Client: The target is a pyocin activator PrtN family protein from Acinetobacter ursingii.

Target sequence: MNRNEFFQKILIEQFGSPTPLLDEVAKVYYPRLSRPKLLEKARLGKFPFKCFRLGEGQKSPYIVDIFSFAKFLSEKFSDGNSLNTGI

Starting nanobody, numbered sequentially along the chain: QVQLAETGGGLVQPGGARTLSCAASESISSFFFTGWYRQAPGKPRELVAEIFNTGDTFYGDSLKGRFTISRDNAANTVNLQMNNLAPEDTALYYCNALLFTGDGVEAYWGQGTQVTVSS

Modelled complex:
Amino acid sequence: MNRNEFFQKILIEQFGSPTPLLDEVAKVYYPRLSRPKLLEKARLGKFPFKCFRLGEGQKSPYIVDIFSFAKFLSEKFSDGNSLNTGI
Amino acid sequence: QVQLAETGGGLVQPGGARTLSCAASESISSFFFTGWYRQAPGKPRELVAEIFNTGDTFYGDSLKGRFTISRDNAANTVNLQMNNLAPEDTALYYCNALLFTGDGVEAYWGQGTQVTVSS
């Protein structure tokens, strides 16, 4: 199992789906981000993962593409390089 | 800020064993993962092992099953047990951790602890 596949396994196991709700992911990984800021970040594409609205309305929930999140994490740490702060 | 401190380095004989410890200033259960990297002179830094908040572990390809990562929640440490050490294991060993801060993803690194395998 390569590292990208390992991160996929961990995240899917944690959230029970390859496409969990953004609210569920953020509860764990962005717990201090207010809901207006969460939605703004999603709309502007500023998360390290892809996320999409399920429907066409502004009240449709966002879902997270876990595969894109796993790819980000695996690439960030695969070669031993890291940013010091604030990605 | 999160602070990580490595201990347990030093000089060791070939075939010997050593345990490195990484102490954290915050609970290790709050990190997405904690891991160990190493860097020998003139070589790129390479992954040794990671342990995730789920308890799952991942190892770098070059270790041949000689190293084991574990966590001790009571001591608030992440430990690397190294067995059957060889001169190619001589390196500066770094602890790192990944934390989601609400504003983004942050990685923290210790200063490193030197392991030197003699002969």
């Amino acid at each position: 199992m390569n590292r990208n596949e390992f991160f996929q396994k961990i995240l899917i196991e944690q959230f029970g789906s390859p496409t969990p709700l953004l609210d569920e992911v953020a509860k764990v990984y962005y717990p201090r981000l207010s809901r207006p800021k969460l939605l703004e970040k999603a709309r502007l594409g500023k998360f390290p993962f892809k996320c999409f609205r399920l429907g066409e309305g502004q009240k449709s929930p966002y879902i997270v593409d876990i595969f894109s999140f796993a790819k980000f994490l695996s690439e960030k740490f695969s070669d031993g390089n890291s940013l010091n702060t604030g990605i | 800020q999160v602070q990580l401190a490595e201990t347990g380095g030093g000089l060791v004989q070939p075939g010997g064993a050593r345990t490195l410890s990484c102490a954290a200033s915050e609970s290790i259960s709050s990190f997405f993962f904690t891991g160990w990297y190493r860097q020998a002179p003139g070589k790129p830094r390479e992954l040794v092992a990671e342990i995730f908040n789920t308890g799952d572990t991942f190892y770098g390809d070059s270790l041949k099953g000689r190293f084991t990562i574990s966590r001790d929640n009571a001591a608030n440490t992440v430990n690397l047990q190294m067995n059957n050490l060889a001169p190619e294991d001589t390196a500066l060993y770094y602890c790192n951790a990944l934390l989601f801060t609400g504003d983004g993803v942050e990685a923290y690194w210790g200063q490193g602890t030197q392991v030197t395998v003699s002969s």

Consultant: All structures and changes in binding described here are computed, not measured.

Client: The first candidate changes leucine 98 to isoleucine and phenylalanine 100 to asparagine in CDR3. Leu98 rests on target Phe77, and Phe100 on target Tyr29, Tyr30 and Phe69. Does the binder hold on any differently?

Consultant: Not really; predicted binding is about the same, so the starting design stays the reference. Ile98 keeps target Phe77, while Asn100 touches target Tyr29 and Pro31 and hydrogen-bonds to the Tyr29 backbone. That bond may offset lost packing, including some at binder Phe32.

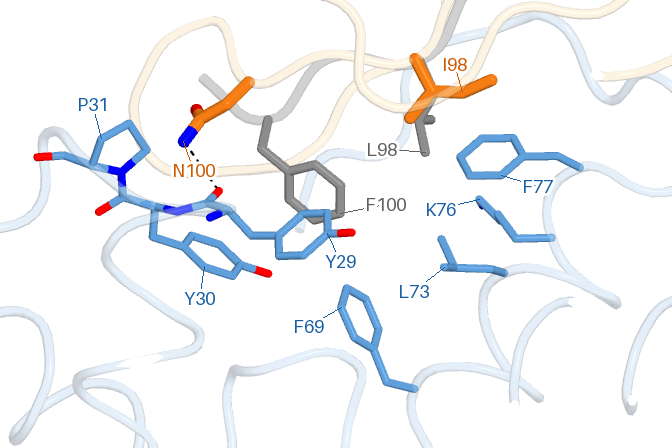
Leucine 98 to isoleucine and phenylalanine 100 to asparagine near target Tyr29 and Phe77, with old side chains gray, new ones orange and target residues blue. Throughout, dashed lines are the polar contacts of just the one model drawn; the text follows the consensus of the predictions, so the two can differ.

Client: What consequence does phenylalanine 100 to tyrosine have, at that same aromatic patch?

Consultant: Predicted binding becomes weaker, and no reliable pose emerges. Tyrosine adds only a hydroxyl, so the longer side chain may not fit there.

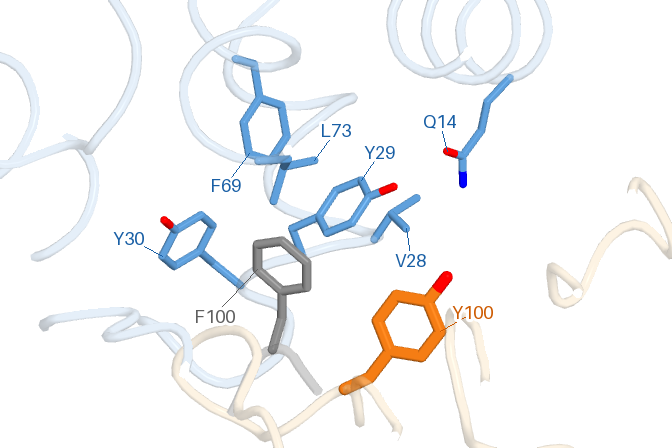
Phenylalanine 100 to tyrosine near target Tyr29, Tyr30 and Phe69.

Client: Is binding enhanced by phenylalanine 52 to arginine with phenylalanine 100 to glycine? Phe52, in CDR2, lies against target Phe6 and Phe7.

Consultant: No, it is predicted to be greatly diminished, with no trustworthy pose. Putting a charge against a nonpolar helix face and stripping the side chain from position 100 could each be costly.

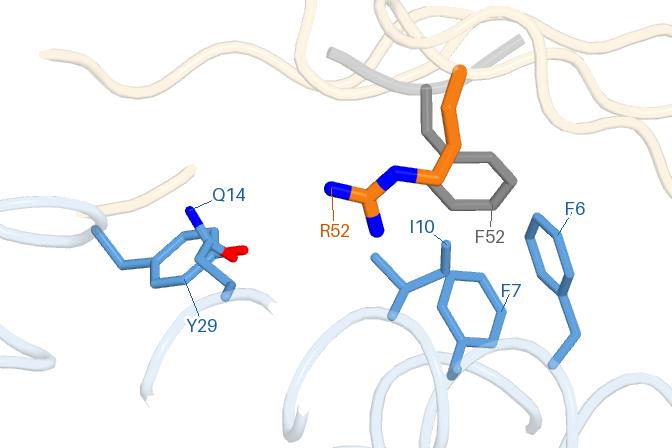
Phenylalanine 52 to arginine near target Phe6, Phe7 and Ile10.

Client: How would you categorise aspartate 56 to proline? This CDR2 residue touches target Phe6 and Ile10, forms a salt bridge with Lys9 and sits near the like-charged Glu13.

Consultant: Affinity-neutral, as predicted. Pro56 keeps target Phe6 and Ile10. The attraction and repulsion disappear together, and perhaps they roughly cancel.

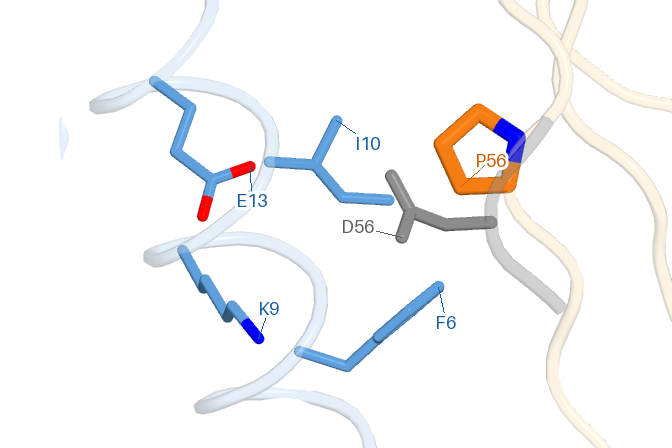
Aspartate 56 to proline near target Phe6, Lys9, Ile10 and Glu13.

Client: Is phenylalanine 100 to leucine with glutamate 106 to tyrosine bad news? Glu106, in CDR3, touches target Thr85.

Consultant: Yes, predicted binding suffers, and the pose is uncertain. Leucine may cover the aromatic patch less well, or tyrosine may be too bulky at 106; this pair cannot separate the two.

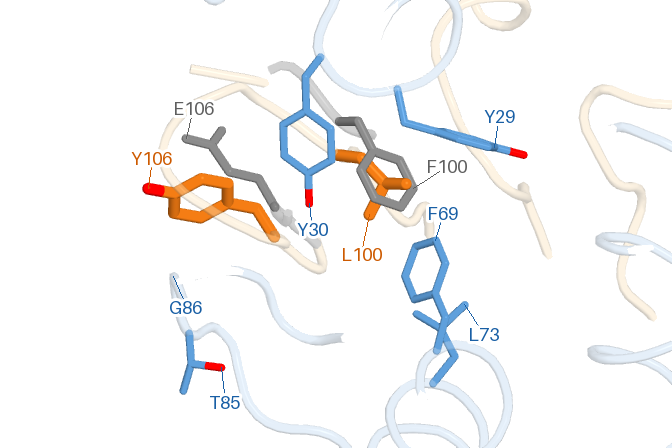
Phenylalanine 100 to leucine and glutamate 106 to tyrosine near target Tyr29, Phe69 and Thr85.

Client: If we pair phenylalanine 100 to leucine with glycine 102 to valine, does the hold differ? Gly102 only grazes target Tyr30, Arg32 and Leu33.

Consultant: Not really; the prediction is much as before, in a shifted pose. Leu100 keeps target Tyr29 and Phe69 but loses Tyr30, while Val102 meets target Tyr30, Leu33, Lys41 and Phe47. The valine may make up for what the leucine gives away.

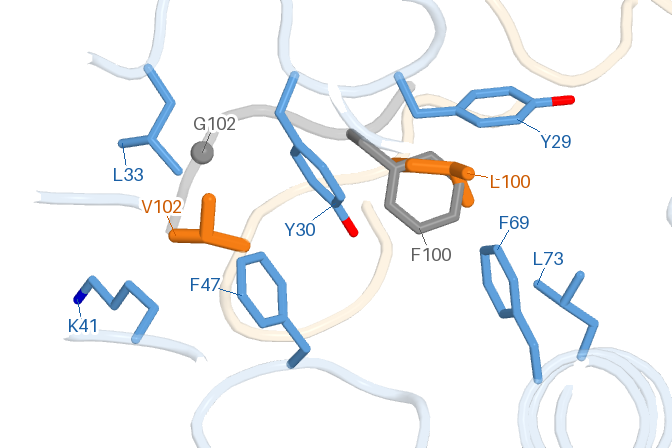
Glycine 102 to valine and phenylalanine 100 to leucine near target Tyr29, Tyr30, Leu33 and Lys41, with the old binder laid onto the new pose.

Client: What does leucine 98 to histidine do, given that Leu98 rests on target Phe77?

Consultant: Modelled binding is essentially unchanged. His98 leaves target Phe77 and just brushes Ser82. The pose moves, bringing binder Phe100 against target Leu73 and binder Asp103 into a salt bridge with target Lys41, which may compensate.

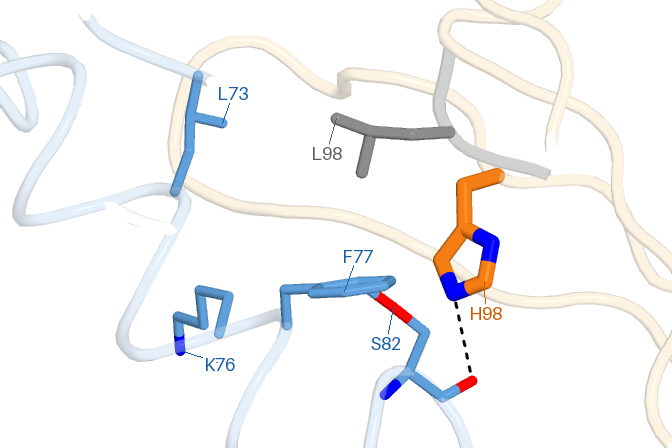
Leucine 98 to histidine near target Phe77 and Ser82.

Client: Do phenylalanine 58 to asparagine and threonine 101 to glutamine enhance binding? Phe58, in CDR2, covers target Asn2, Arg3 and Phe6, and Thr101 makes a backbone hydrogen bond with target Arg32.

Consultant: No, predicted binding is essentially unaltered. Asn58 retains only target Phe6, and Gln101 has no lasting contact. A shifted pose again pairs binder Asp103 with target Lys41, possibly balancing the losses.

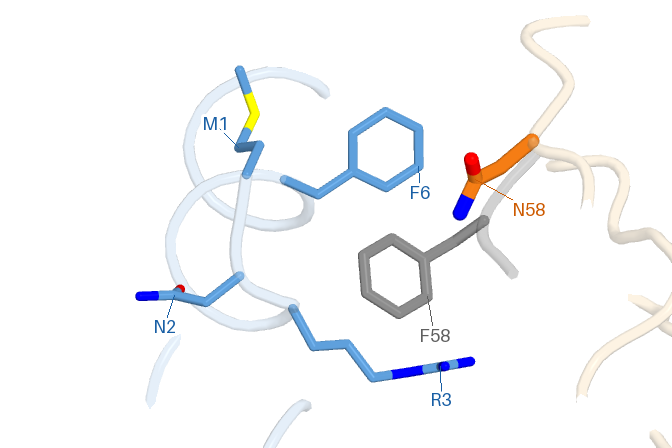
Phenylalanine 58 to asparagine near target Asn2, Arg3 and Phe6.

Client: Where would you class threonine 57 to isoleucine? Thr57, in CDR2, hardly reaches target Phe6.

Consultant: As affinity-neutral in the prediction. Ile57 is just as peripheral, so its extra nonpolar surface probably has nothing to bury against.

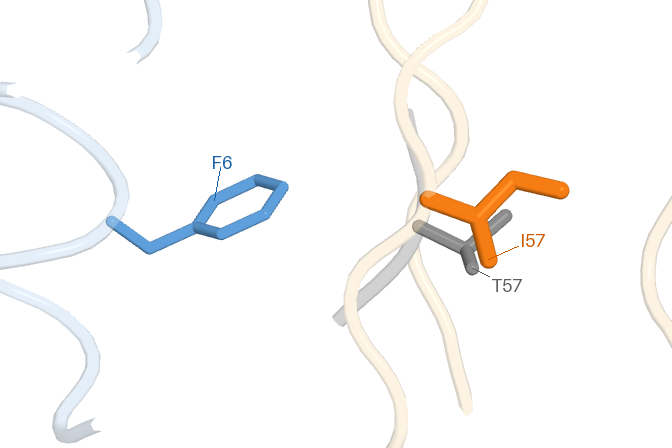
Threonine 57 to isoleucine near target Phe6.

Client: Are glycine 104 to alanine and alanine 107 to methionine bad news? In CDR3, Gly104 skims target Ile87, and Ala107 skims target Ser82, Leu83 and Asn84.

Consultant: No, the predicted news is neutral. Ala104 only brushes target Lys41. Met107 reaches target Phe77, but that contact brings no clear gain in this pair.

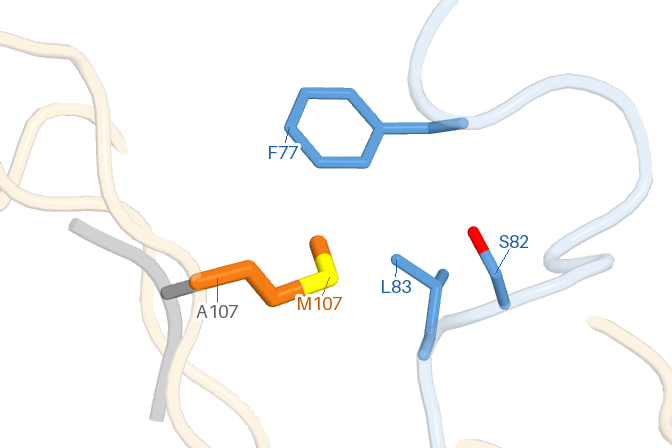
Alanine 107 to methionine near target Phe77, Ser82 and Leu83.

Client: With phenylalanine 33 to tyrosine and glycine 104 to valine, does the binder hold differently? Phe33, in CDR1, sits against target Phe77.

Consultant: Yes, it is predicted to lose hold, and the pose becomes unreliable. The hydroxyl may crowd the interface, or a branched residue at 104 may strain the loop. Either could be responsible.

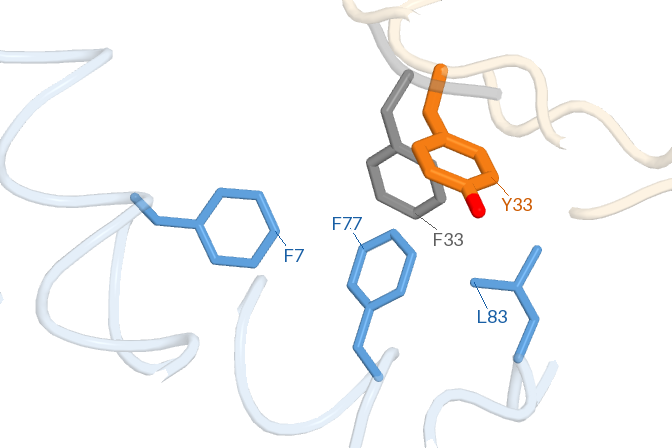
Phenylalanine 33 to tyrosine near target Phe7, Phe77 and Leu83.

Client: What follows from glutamate 50 to proline with threonine 101 to tryptophan? Glu50, in CDR2, forms a salt bridge with target Arg3, and Thr101 has its backbone bond to target Arg32.

Consultant: Computed binding becomes weaker, with no dependable pose. Proline cannot keep the salt bridge and may distort the strand, though the bulky tryptophan could also contribute.

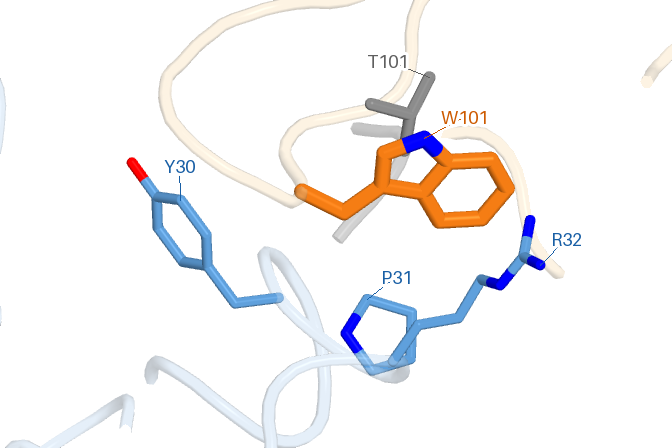
Threonine 101 to tryptophan near target Tyr30, Pro31 and Arg32.

Client: Is binding enhanced by phenylalanine 58 to leucine with threonine 101 to valine, at those contacts with the target's N-terminus and Arg32?

Consultant: No, it is predicted to stay about level. The pose shifts, Leu58 keeps only target Phe6, and Val101 makes no stable contact. Neither the ring at 58 nor the bond at 101 appears essential.

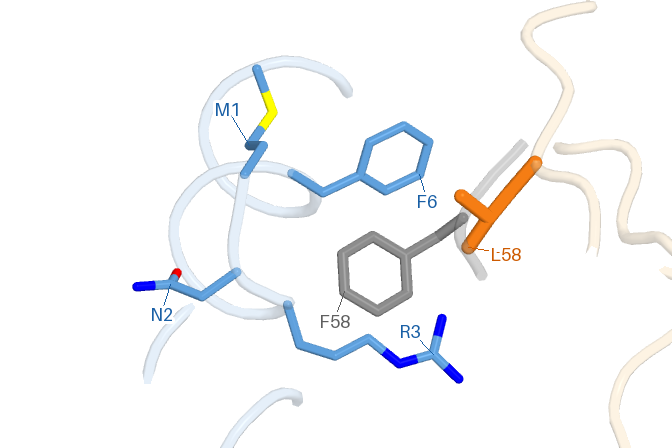
Phenylalanine 58 to leucine near target Asn2, Arg3 and Phe6.

Client: How do you categorise glutamate 50 to valine with glycine 104 to leucine? These replace the partner of target Arg3 and the glycine near target Ile87.

Consultant: Strongly affinity-reducing, by prediction, and without a credible pose. Both candidates lacking Glu50 fare poorly, which suggests the salt bridge matters. So do both with a residue larger than alanine at 104, so the cause remains ambiguous.

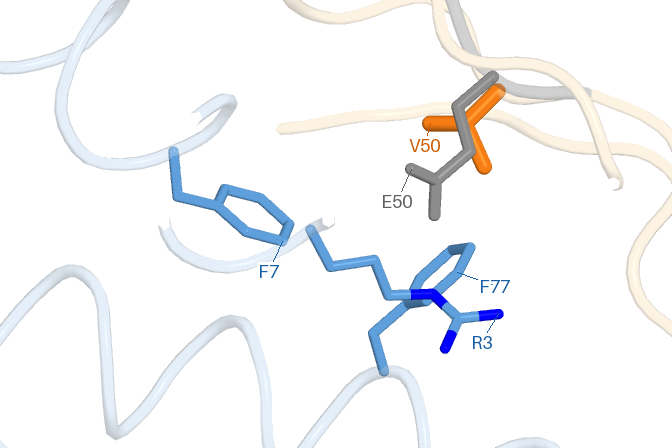
Glutamate 50 to valine near target Arg3, Phe7 and Phe77.

Client: Is phenylalanine 52 to valine with glycine 102 to isoleucine bad news? Phe52 lies on target Phe6 and Phe7, and Gly102 grazes target Tyr30, Arg32 and Leu33.

Consultant: No, good news: predicted binding rises, and this becomes the reference. Val52 sits on target Phe6 and Ile10, while Ile102 lightly touches target Arg32, Leu33 and Lys41. Binder Tyr37 and Asn96 now pack against target Phe77, and binder Leu98 against target Lys76, though binder Asp56 loses its charge interactions. A smaller nonpolar residue at 52 may let the surfaces settle together, but neither change is tested alone.

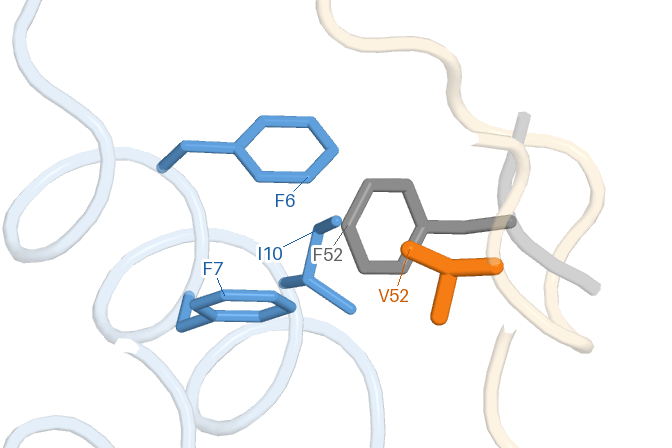
Phenylalanine 52 to valine near target Phe6, Phe7 and Ile10.

Client: On this reference, does aspartate 56 to asparagine alter the hold? Asp56 now touches just target Phe6 and Ile10.

Consultant: Not really; the predicted hold is similar, and the reference stands. Asn56 keeps the same contacts. As with proline, the charge seems dispensable.

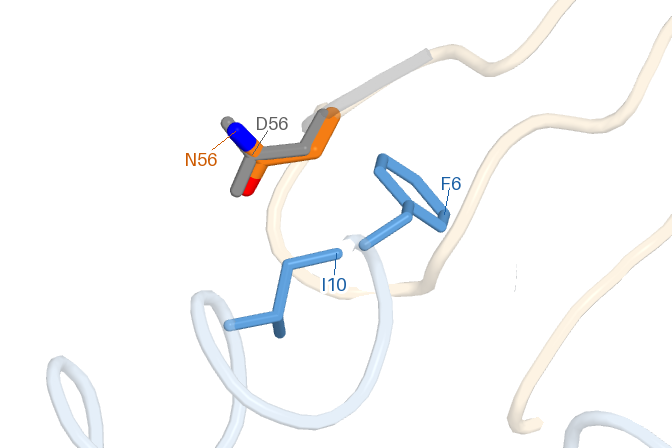
Aspartate 56 to asparagine near target Phe6 and Ile10.

Client: What consequence do phenylalanine 33 to serine and phenylalanine 100 to isoleucine have? Phe33 now contacts target Phe7 and Phe77, and Phe100 contacts target Tyr29, Tyr30, Phe69 and Leu73.

Consultant: Predicted binding becomes stronger, and both changes enter the reference. Ser33 has no persistent contact, while Ile100 keeps all the ring's partners. Binder Glu50 now packs against target Phe7, and binder Asn53 hydrogen-bonds to target Tyr29, although binder Asp56 is again near target Glu13. Less bulk may allow a closer fit, but the credit cannot be divided.

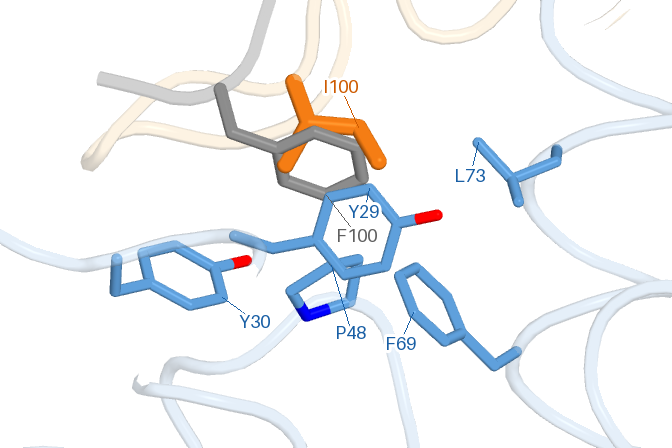
Phenylalanine 100 to isoleucine near target Tyr29, Tyr30, Phe69 and Leu73.

Client: Is binding enhanced by asparagine 96 to glutamine with isoleucine 100 to leucine? Asn96, at the base of CDR3, touches target Phe77, and Ile100 fills the patch just described.

Consultant: No, it is predicted to be diminished, so the reference stays. Gln96 still meets target Phe77, but Leu100 loses target Tyr30 and Leu73. Isoleucine's branching close to the backbone may suit this patch better, though the longer glutamine could share the blame.

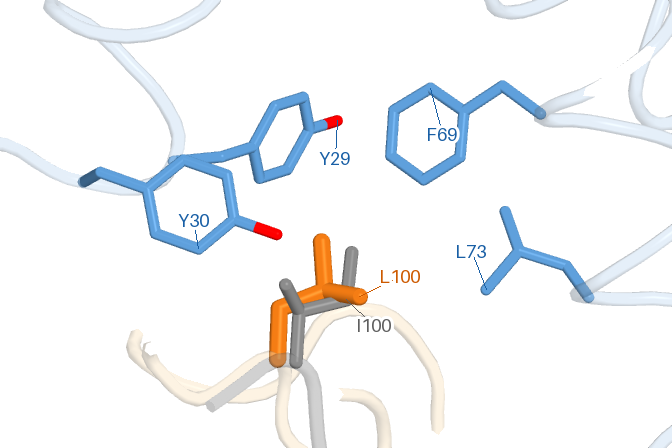
Isoleucine 100 to leucine near target Tyr29, Tyr30, Phe69 and Leu73.

Client: How would you categorise alanine 107 to leucine? In the reference, Ala107 makes only glancing contact with target Lys76 and Phe77.

Consultant: Affinity-enhancing, as predicted, and it is carried forward. Leu107 packs against target Phe77, which binder Asn96 and Trp109 give up. Binder Phe32 gains target Leu11, binder Phe58 gains target Met1, and binder Tyr37 hydrogen-bonds to target Arg3. Leucine probably covers the ring better than alanine can. Methionine reaches it too without a clear gain, but on a different reference and alongside another change.

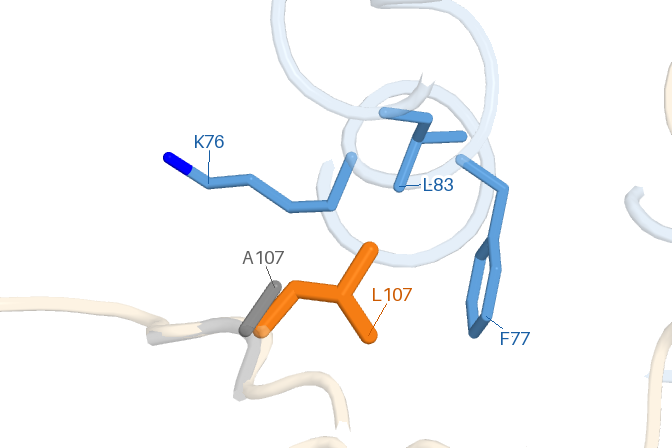
Alanine 107 to leucine near target Lys76, Phe77 and Leu83.

Client: Which design comes out best overall?

Consultant: The one combining phenylalanine 33 to serine, phenylalanine 52 to valine, phenylalanine 100 to isoleucine, glycine 102 to isoleucine and alanine 107 to leucine. It is predicted to bind far better than the start, with a confidently modelled interface.

Final sequence: QVQLAETGGGLVQPGGARTLSCAASESISSFFSTGWYRQAPGKPRELVAEIVNTGDTFYGDSLKGRFTISRDNAANTVNLQMNNLAPEDTALYYCNALLITIDGVELYWGQGTQVTVSS

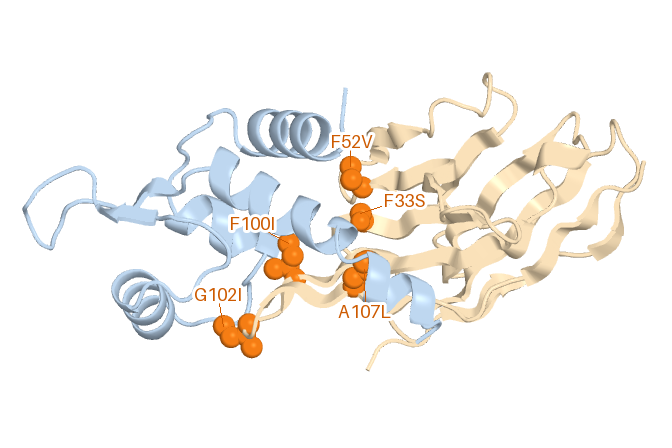
The whole final complex, with the target pale blue, the binder pale orange and side chains that differ from the start as orange spheres.

Client: What does this target want from a binder?

Consultant: The predictions favor well-fitted nonpolar side chains against its aromatic-rich helices. Binder Val52 covers target Phe6, Phe7 and Ile10, while binder Phe32, never varied, spans target Phe7, Leu11, Tyr29 and Leu73. In CDR3, Ile100 fills the patch around target Tyr29, Tyr30, Phe69 and Leu73, and Ile102 meets target Leu33 and Lys41. Binder Leu98, Val105 and Leu107 together cover target Leu73, Lys76 and Phe77. Of the retained changes, only leucine at 107 shows its benefit alone.

They also favor a small residue at binder position 33 and keeping the polar partners: binder Glu50 and Tyr37 for target Arg3, and binder Asn53 for target Tyr29. Binder positions 56, 57 and 58 tolerate the changes tried.

The clearest thing to avoid is tyrosine at binder position 100. On evidence from paired changes, the predictions also disfavor leucine or glycine there, arginine at 52, tyrosine at 33 or 106, bulk at 104 and the loss of Glu50.